A binder at this site had to cover exposed aromatic and aliphatic side chains on helices while also pairing with nearby acidic groups and the polar backbone of loops. The target was a death-on-curing family toxin from a type II toxin-antitoxin system of Microbacteriaceae, and the binder was a nanobody. All structures and binding effects described here were computed predictions, not measurements.

Target sequence: MTAFLSVEQVIAFHDEHSDAPLRDRGRLEAAVMRPQAEFGGVFAHPTLWAQAAALLHGIDRAQAFADGNKRTAWTSVVVFLAANGFALRLSQQEMFAFMKDVGSGAAGDVPEIALWLFEHAVPA

Starting nanobody: EVQLVESGGGLVQPGGSLTLSCAASGSISNINLMAWYRQAPGKKRELVAGISSSGRTKYMDSVKGRFTISRDNAKNSVYLQMNSLRAEDTAVYYCAAFRFTKYPDLSYWGQGTLVTVSS

Co-folded model of the target and the binder:
């Protein structure tokens, strides 16, 4: 069974590193709930990797916090994958480069991010 | 639409080997991930192994080192070589294909092939 993050967990991740206010709770809730969204009684993203990508991309795009959105998106996907048995073994520079590419669109949309996450994850 | 047909299941003794095959009826050029899942009686379906369109593989810890997933793009086929089989590997094994999309992903499943490991 997949362990999904709560909105309150994601807010806590943000608040550990930023004092910036949450400007739009509704956008954050939508982003945090996308991994478990259902279509026709089944997950819209049935693989862990697509769920992780939807989470990362959703939090980054929502811009729900005044600041710290990228770090919150990254921390959220790392915690989500760890709760589900995987780690991302990336250098700090690789992490920053990837998150820059997510923000600019160079990493693609959810499908491309999902494949990237699959390829870089290791069992933890 | 892609149709998946598994074959190669059967009864084997502990320590034995089997090769499962999954043949796709359509092109798999748009498929991002092919995978094998298994479901033992009374348990939830679980991922066994996956292979991406670029050939990158992942395995569950319980099968790592014993199972090998591979694909043959010319034959639109995916294989699972299972070595050193144990009783706990007894399950129905399913081939799955996923095309990641913005919303929702497309998934295709075979009907399953039974693997029984027992003396």
């Amino acid at each position: 069974m997949t362990a999904f993050l709560s909105v309150e967990q994601v807010i806590a991740f943000h608040d550990e590193h930023s004092d910036a206010p949450l400007r739009d709770r509704g956008r954050l809730e939508a982003a945090v709930m996308r991994p478990q969204a259902e279509f026709g009684g089944v997950f819209a993203h049935p693989t862990l990797w697509a769920q992780a990508a939807a989470l990362l991309h959703g939090i980054d795009r929502a811009q729900a916090f005044a600041d710290g959105n990228k770090r919150t998106a990254w921390t959220s996907v790392v915690v989500f994958l760890a709760a589900n048995g995987f780690a991302l073994r990336l250098s700090q520079q690789e992490m920053f480069a990837f998150m820059k590419d997510v923000g600019s669109g160079a990493a693609g949309d959810v499908p491309e991010i999902a494949l990237w996450l699959f390829e870089h994850a290791v069992p933890a | 639409e892609v149709q998946l047909v598994e074959s190669g299941g059967g009864l084997v003794q502990p320590g034995g080997s089997l090769t499962l095959s999954c043949a796709a009826s359509g092109s798999i050029s748009n498929i991002n991930l092919m995978a094998w899942y298994r479901q033992a009686p009374g348990k939830k379906r679980e991922l066994v192994a996956g292979i991406s369109s670029s050939g990158r593989t992942k395995y569950m810890d319980s099968v790592k080192g014993r199972f090998t997933i591979s694909r043959d793009n010319a034959k639109n086929s995916v294989y699972l070589q299972m070595n050193s089989l144990r009783a706990e590997d007894t399950a129905v094994y399913y081939c799955a294909a996923f095309r990641f999309t913005k919303y929702p992903d497309l998934s295709y499943w075979g009907q399953g092939t039974l693997v029984t490991v027992s003396s």

Residues were numbered sequentially along each chain, without an antibody numbering scheme. At the start, the binder's CDR1 and CDR2 loops gathered around target F118 and E119, while CDR3 lay against the target loop containing A44 to T47 and the helix bearing P111 and L115. Each mutant was built from and compared with the best design so far, called the template.

## Mutant 1: P104V

P104V left the nanobody a far stronger predicted binder. In CDR3, the proline had rested against target F39 and A44, whereas valine touched only A44. Neighboring binder Y103 gave up its packing on A44 and gained a backbone hydrogen bond to target H45. Proline restricts backbone geometry, so its removal may have let the loop settle into better hydrogen bonding. This mutant became the template.

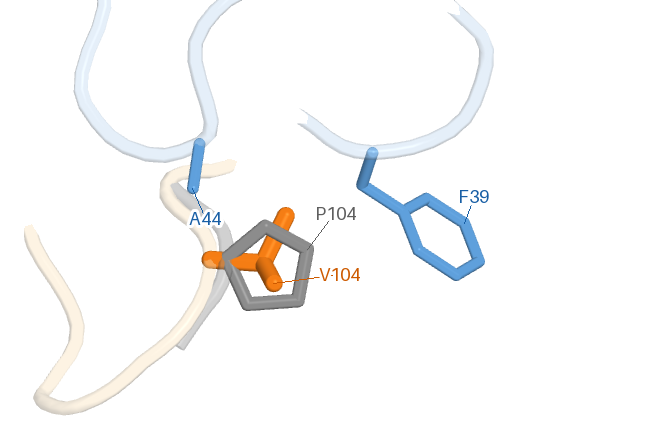
P104V beside target F39 and A44, with the old side chain in gray, the new one in orange and target residues in blue. These views use one predicted model apiece and draw its polar contacts as dashes; the text counts only contacts that most of the models share.

## Mutant 2: S107A

With S107A, the binder's modeled hold on the target was essentially unchanged. Serine and alanine at this CDR3 position both only grazed target P46, suggesting that the hydroxyl contributed little. The template kept S107.

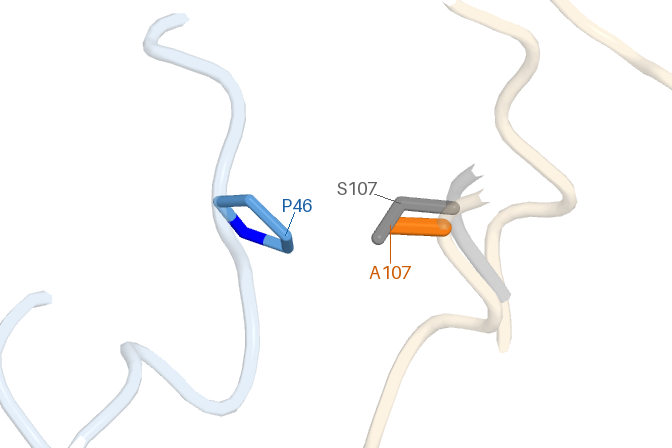
S107A near target P46.

## Mutant 3: S52L and V104I

S52L with V104I was likely a major setback. In CDR2, S52 had sat against target F118 and hydrogen-bonded to E119, while binder V104 touched target A44. The mutant could not be placed reliably and was set aside. Leucine adds bulk and cannot replace a hydroxyl's hydrogen bond, a plausible cause, although the isoleucine may also have mattered.

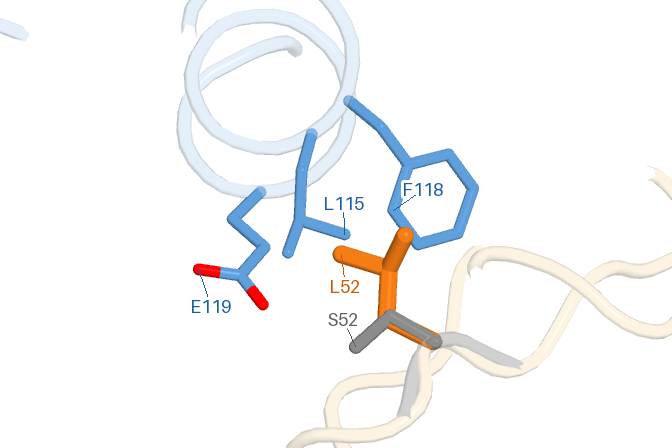
S52L laid onto the template's pose, near target L115, F118 and E119.

## Mutant 4: V104Y

V104Y left the nanobody an about equally good binder in the prediction. Tyrosine met target A44 as valine had, while binder K102 lost a backbone hydrogen bond to target R34. That such different side chains fared alike suggested that escaping proline mattered more here than filling a particular shape. Valine stayed.

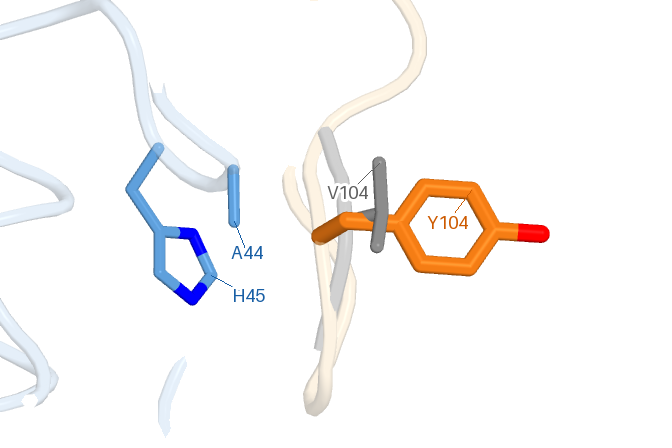
V104Y beside target A44 and H45.

## Mutant 5: G50W and Y103N

With G50W and Y103N, the predicted hold tightened greatly. Glycine in CDR2 had scarcely reached target F118, but tryptophan lay against three target aromatics, W49, F86 and F118. In CDR3, asparagine preserved the backbone hydrogen bond to target H45, and in CDR1, N32 gained contact with target L115.

Covering an aromatic patch with a broad indole ring shields nonpolar surface from water, which offered an attractive explanation. The changes arrived together, however, so neither could take sole credit. Both entered the template.

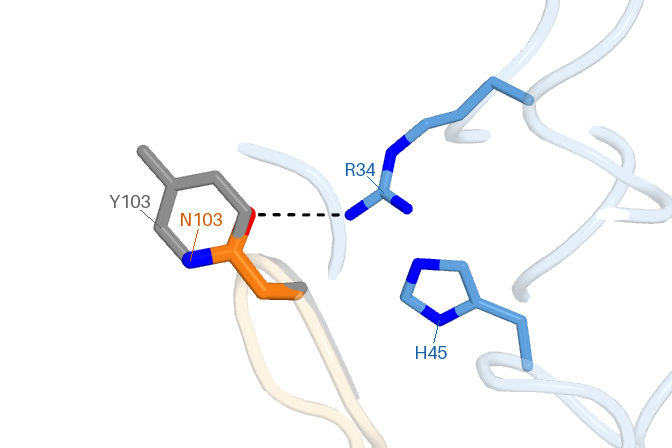
Y103N near target R34 and H45.

## Mutant 6: F98V

F98V was likely a large setback. The CDR3 phenylalanine had spanned target P46 and T47, whereas valine reached only T47. Binder W50 also lost contact with target F86. The ring therefore seemed to supply reach across the target loop and perhaps to support packing elsewhere in the interface. F98 was retained.

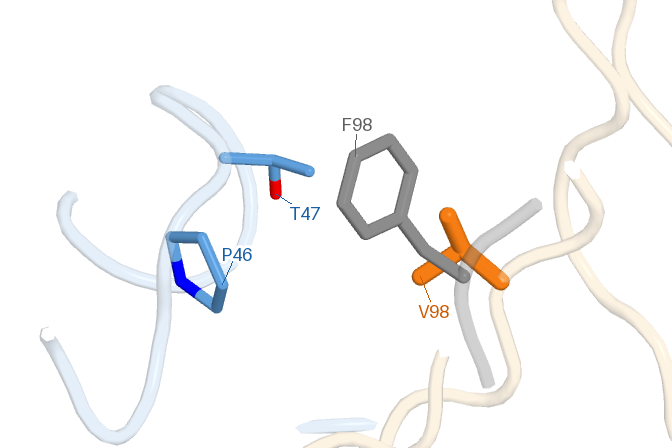
F98V against target P46 and T47.

## Mutant 7: S54M

S54M left predicted binding about as good as before. The CDR2 serine had hydrogen-bonded to target E119, and methionine instead lay against that residue. The new packing may have offset the lost bond, or the bond may have been worth little because binder S52 also paired with E119. The template kept serine.

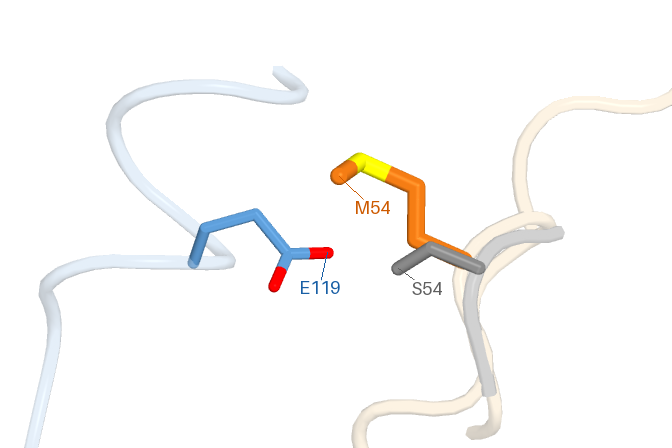
S54M beside target E119.

## Mutant 8: L33G and F98L

With L33G and F98L, the computed hold loosened sharply. L33 in CDR1 had touched target F118, and binder F98 had covered target P46 and T47. No dependable pose emerged, and neither change was kept. Both removed nonpolar bulk, so the pair probably thinned the packing on two parts of the site at once.

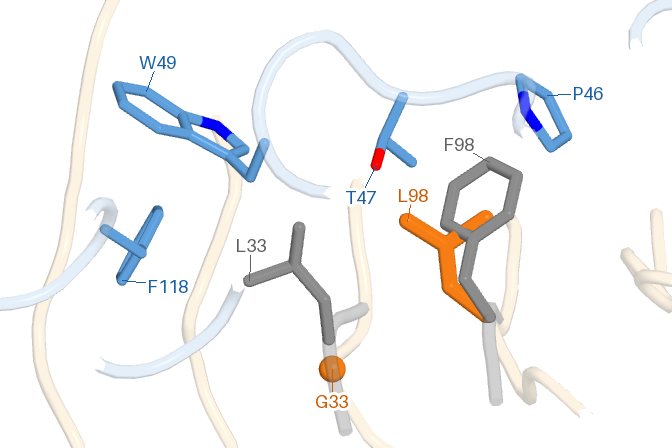
F98L and L33G laid onto the template's pose, with target P46, T47, W49 and F118.

## Mutant 9: N32E and K58Y

N32E with K58Y was likely a severe step backward. Binder N32 had contacted target L115. In CDR2, K58 had lain along target W49, F86, F118 and A121 while hydrogen-bonding to the backbone of the last two. Lysine can do both jobs because a flexible hydrocarbon chain carries its amino group.

Tyrosine might not have reproduced that geometry, and glutamate brought negative charge toward an already acidic surface. Without a reliable pose, both ideas remained conjecture. The template stood.

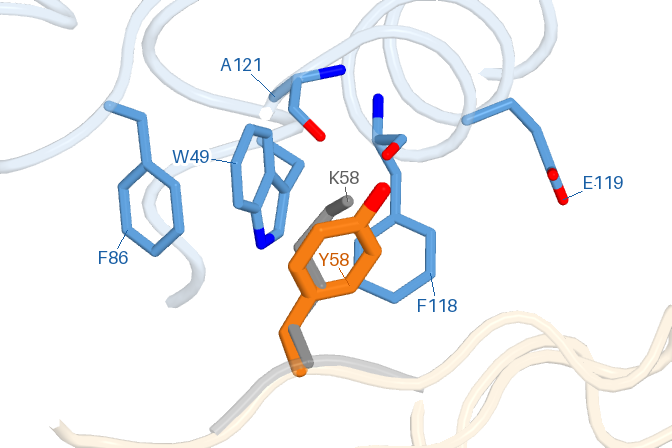
K58Y laid onto the template's pose, among target W49, F86, F118, E119 and A121.

## Mutant 10: N32W

N32W left the nanobody a much weaker predicted binder. Asparagine had rested on target L115, but tryptophan found no consistent partner, and binder R56 lost its hydrogen bond to the backbone of target E119. The large ring may have shifted the fit without burying useful surface. N32 stayed.

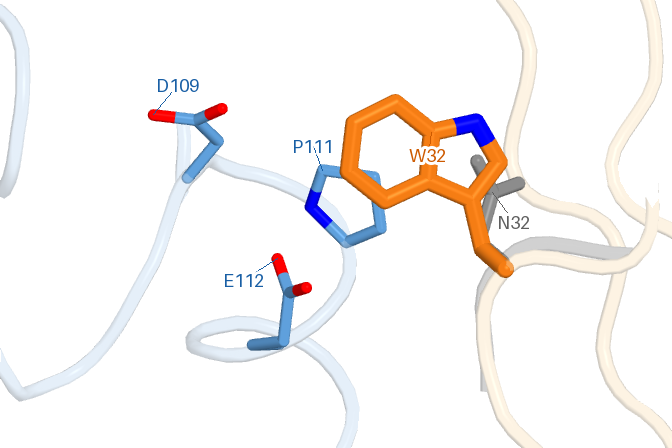
N32W near target D109, P111 and E112, with the old binder laid onto the new pose.

## Mutant 11: R56Y and D105G

With R56Y and D105G, the expected hold became far looser. R56 in CDR2 had leaned on target F118 and E119 and bonded to the E119 backbone. D105 in CDR3 had paired backbone to backbone with target A44, hydrogen-bonded to H45 and nestled against H45 and P46.

The mutant's placement was uncertain, and it was dropped. Losing arginine's donors, losing aspartate's carboxylate or making the loop more flexible could each have contributed.

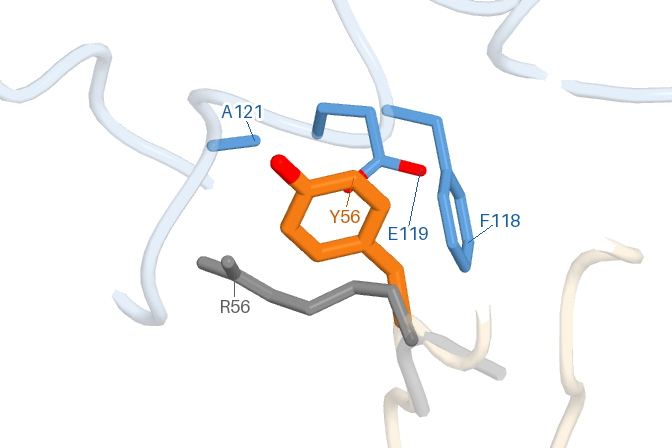
R56Y laid onto the template's pose, near target F118, E119 and A121.

## Mutant 12: K58L and K102Y

K58L with K102Y was likely a large setback. Leucine still touched target W49, F86 and F118 and exchanged A121 for P123, but lysine's hydrogen bonds to the F118 and A121 backbone vanished. In CDR3, tyrosine kept the contacts of K102 with target R34 and D109 and added H57. Binder R56 gained a bond to the target's A121 backbone.

Ample packing apparently failed to compensate for the missing amino groups, whether the cost lay in hydrogen bonds at position 58 or in charge near target D109. Both lysines were retained.

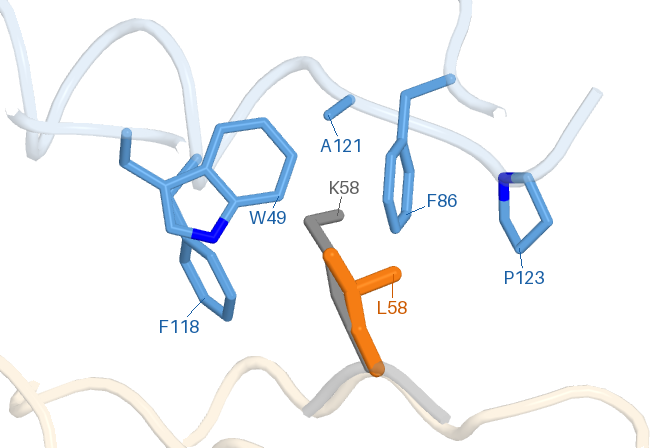
K58L among target W49, F86, F118, A121 and P123.

## Mutant 13: S54N and N103G

S54N and N103G left a far weaker binder in the prediction. Binder S54 had bonded to target E119, and binder N103 had made a backbone hydrogen bond to target H45. Both replacements could in principle preserve such bonds, and no trustworthy pose was obtained, so the contacts did not explain the loss. Neither change was carried forward.

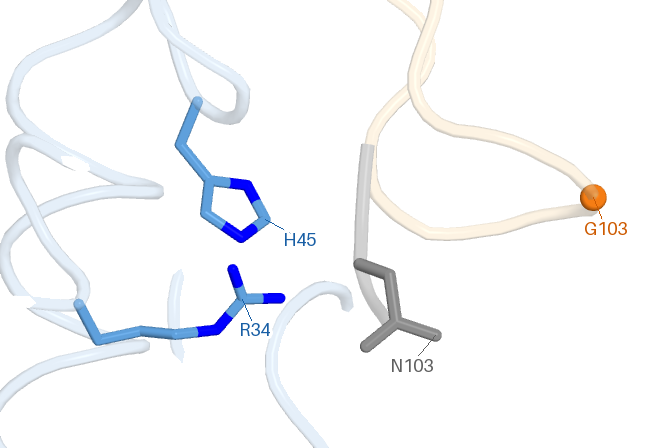
N103G laid onto the template's pose, near target R34 and H45.

## Mutant 14: N32S and L33D

With N32S and L33D, the modeled hold slackened greatly. These CDR1 neighbors had covered target L115 and F118, respectively. The mutant lacked a well-defined pose and was discarded. Pressing a carboxylate against a phenyl ring would strip away water without offering a good polar partner, a possible cause, though the shorter serine could have shared the blame.

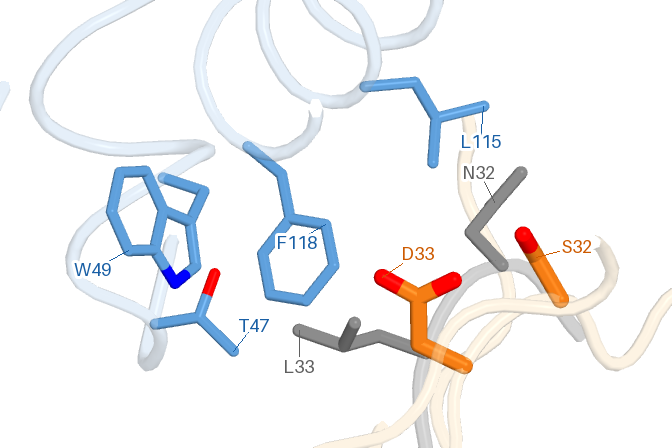
L33D and N32S laid onto the template's pose, with target T47, W49, L115 and F118.

## Mutant 15: L33F and F100M

L33F with F100M was likely a major setback. Binder L33 had met target F118, while F100 in CDR3 had sat among target T47, A50, P111, A114 and L115. The new contacts could not be assigned reliably. Both replacements were hydrophobic, suggesting that shape also mattered at one or both positions. The template was unchanged.

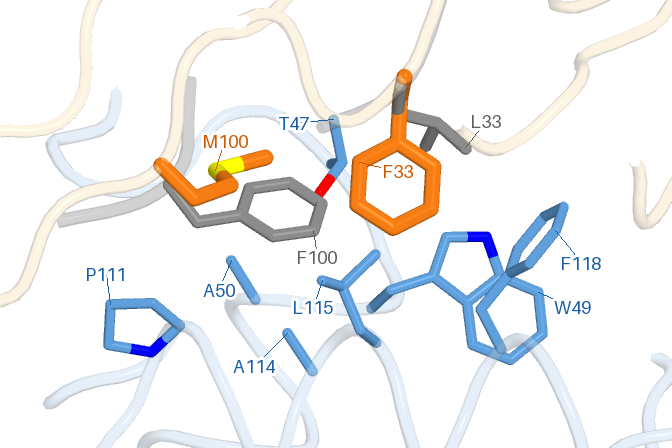
F100M and L33F laid onto the template's pose, with target residues including T47, P111, L115 and F118.

## Mutant 16: L33I and F100S

L33I and F100S left the nanobody a much weaker computed binder. Isoleucine moved the branch point of the side chain facing target F118, and serine put a small polar group where a ring had bridged target T47 and the helix around A114. The latter was chemically more drastic, but the pairing and an uncertain pose prevented assigning blame. Neither was kept.

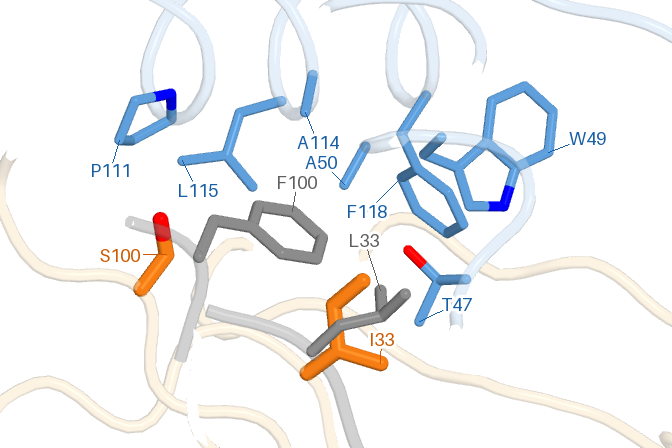
F100S and L33I laid onto the template's pose, with target residues including T47, A50, A114 and F118.

## Mutant 17: W50G and T101G

With W50G and T101G, the predicted hold loosened. Glycine at position 50 gave up target W49 and F86 and only brushed F118. Binder N32 lost target L115 and binder K58 lost target W49, although binder K102 gained a salt bridge to target D109. CDR3 position 101 only skimmed target H45, V110 and P111, before and after.

This pattern fitted a useful role for the tryptophan, though an effect of G101 on loop flexibility could not be excluded. The template stood.

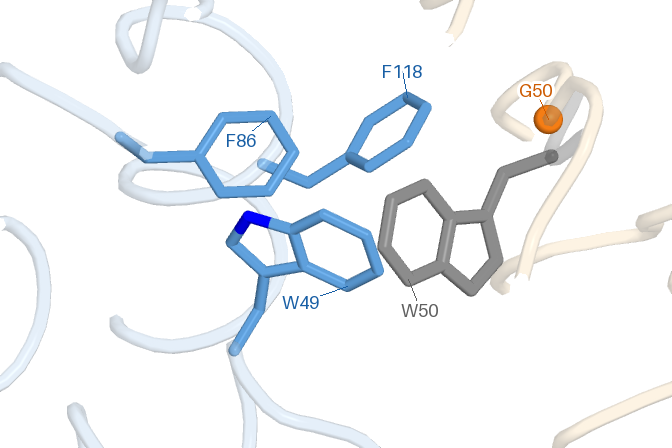
W50G beside target W49, F86 and F118.

## What the target asked of a binder

The best design overall was mutant 5, which carried G50W, Y103N and P104V and was predicted to bind far better than the start.

Final nanobody: EVQLVESGGGLVQPGGSLTLSCAASGSISNINLMAWYRQAPGKKRELVAWISSSGRTKYMDSVKGRFTISRDNAKNSVYLQMNSLRAEDTAVYYCAAFRFTKNVDLSYWGQGTLVTVSS

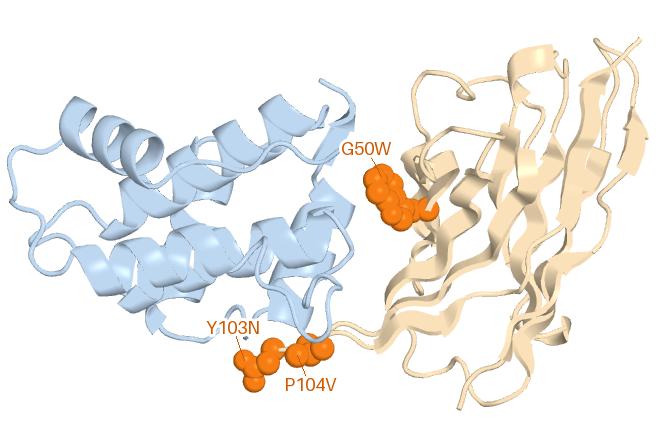
The final complex, with the target in pale blue, the binder in pale orange and side chains that differ from the start as orange spheres.

The predictions favored well-fitted nonpolar side chains at the center of the interface: binder W50 over target W49, F86 and F118, binder L33 beside F118, and binder F98 and F100 spanning from target P46 and T47 to the helix around A114. Of these, only F98 was tested alone.

Around that center, they favored polar groups able to pair with the target: binder K58 and R56 with backbone at target F118, E119 and A121, a small S52 with target E119, and D105 with target A44 and H45. The evidence for these, and for K102 near target D109, came from paired changes. There was more freedom at binder position 104, which took valine or tyrosine, at 54, which accepted methionine, and at 107, which accepted alanine.

The predictions argued against proline at binder position 104, tryptophan at 32 and shrinking the ring at 98. More tentatively, they disfavored reshaping the side chains at 33 and 100 or making them polar, and trading the hydrogen bonds of K58 for nonpolar contact alone.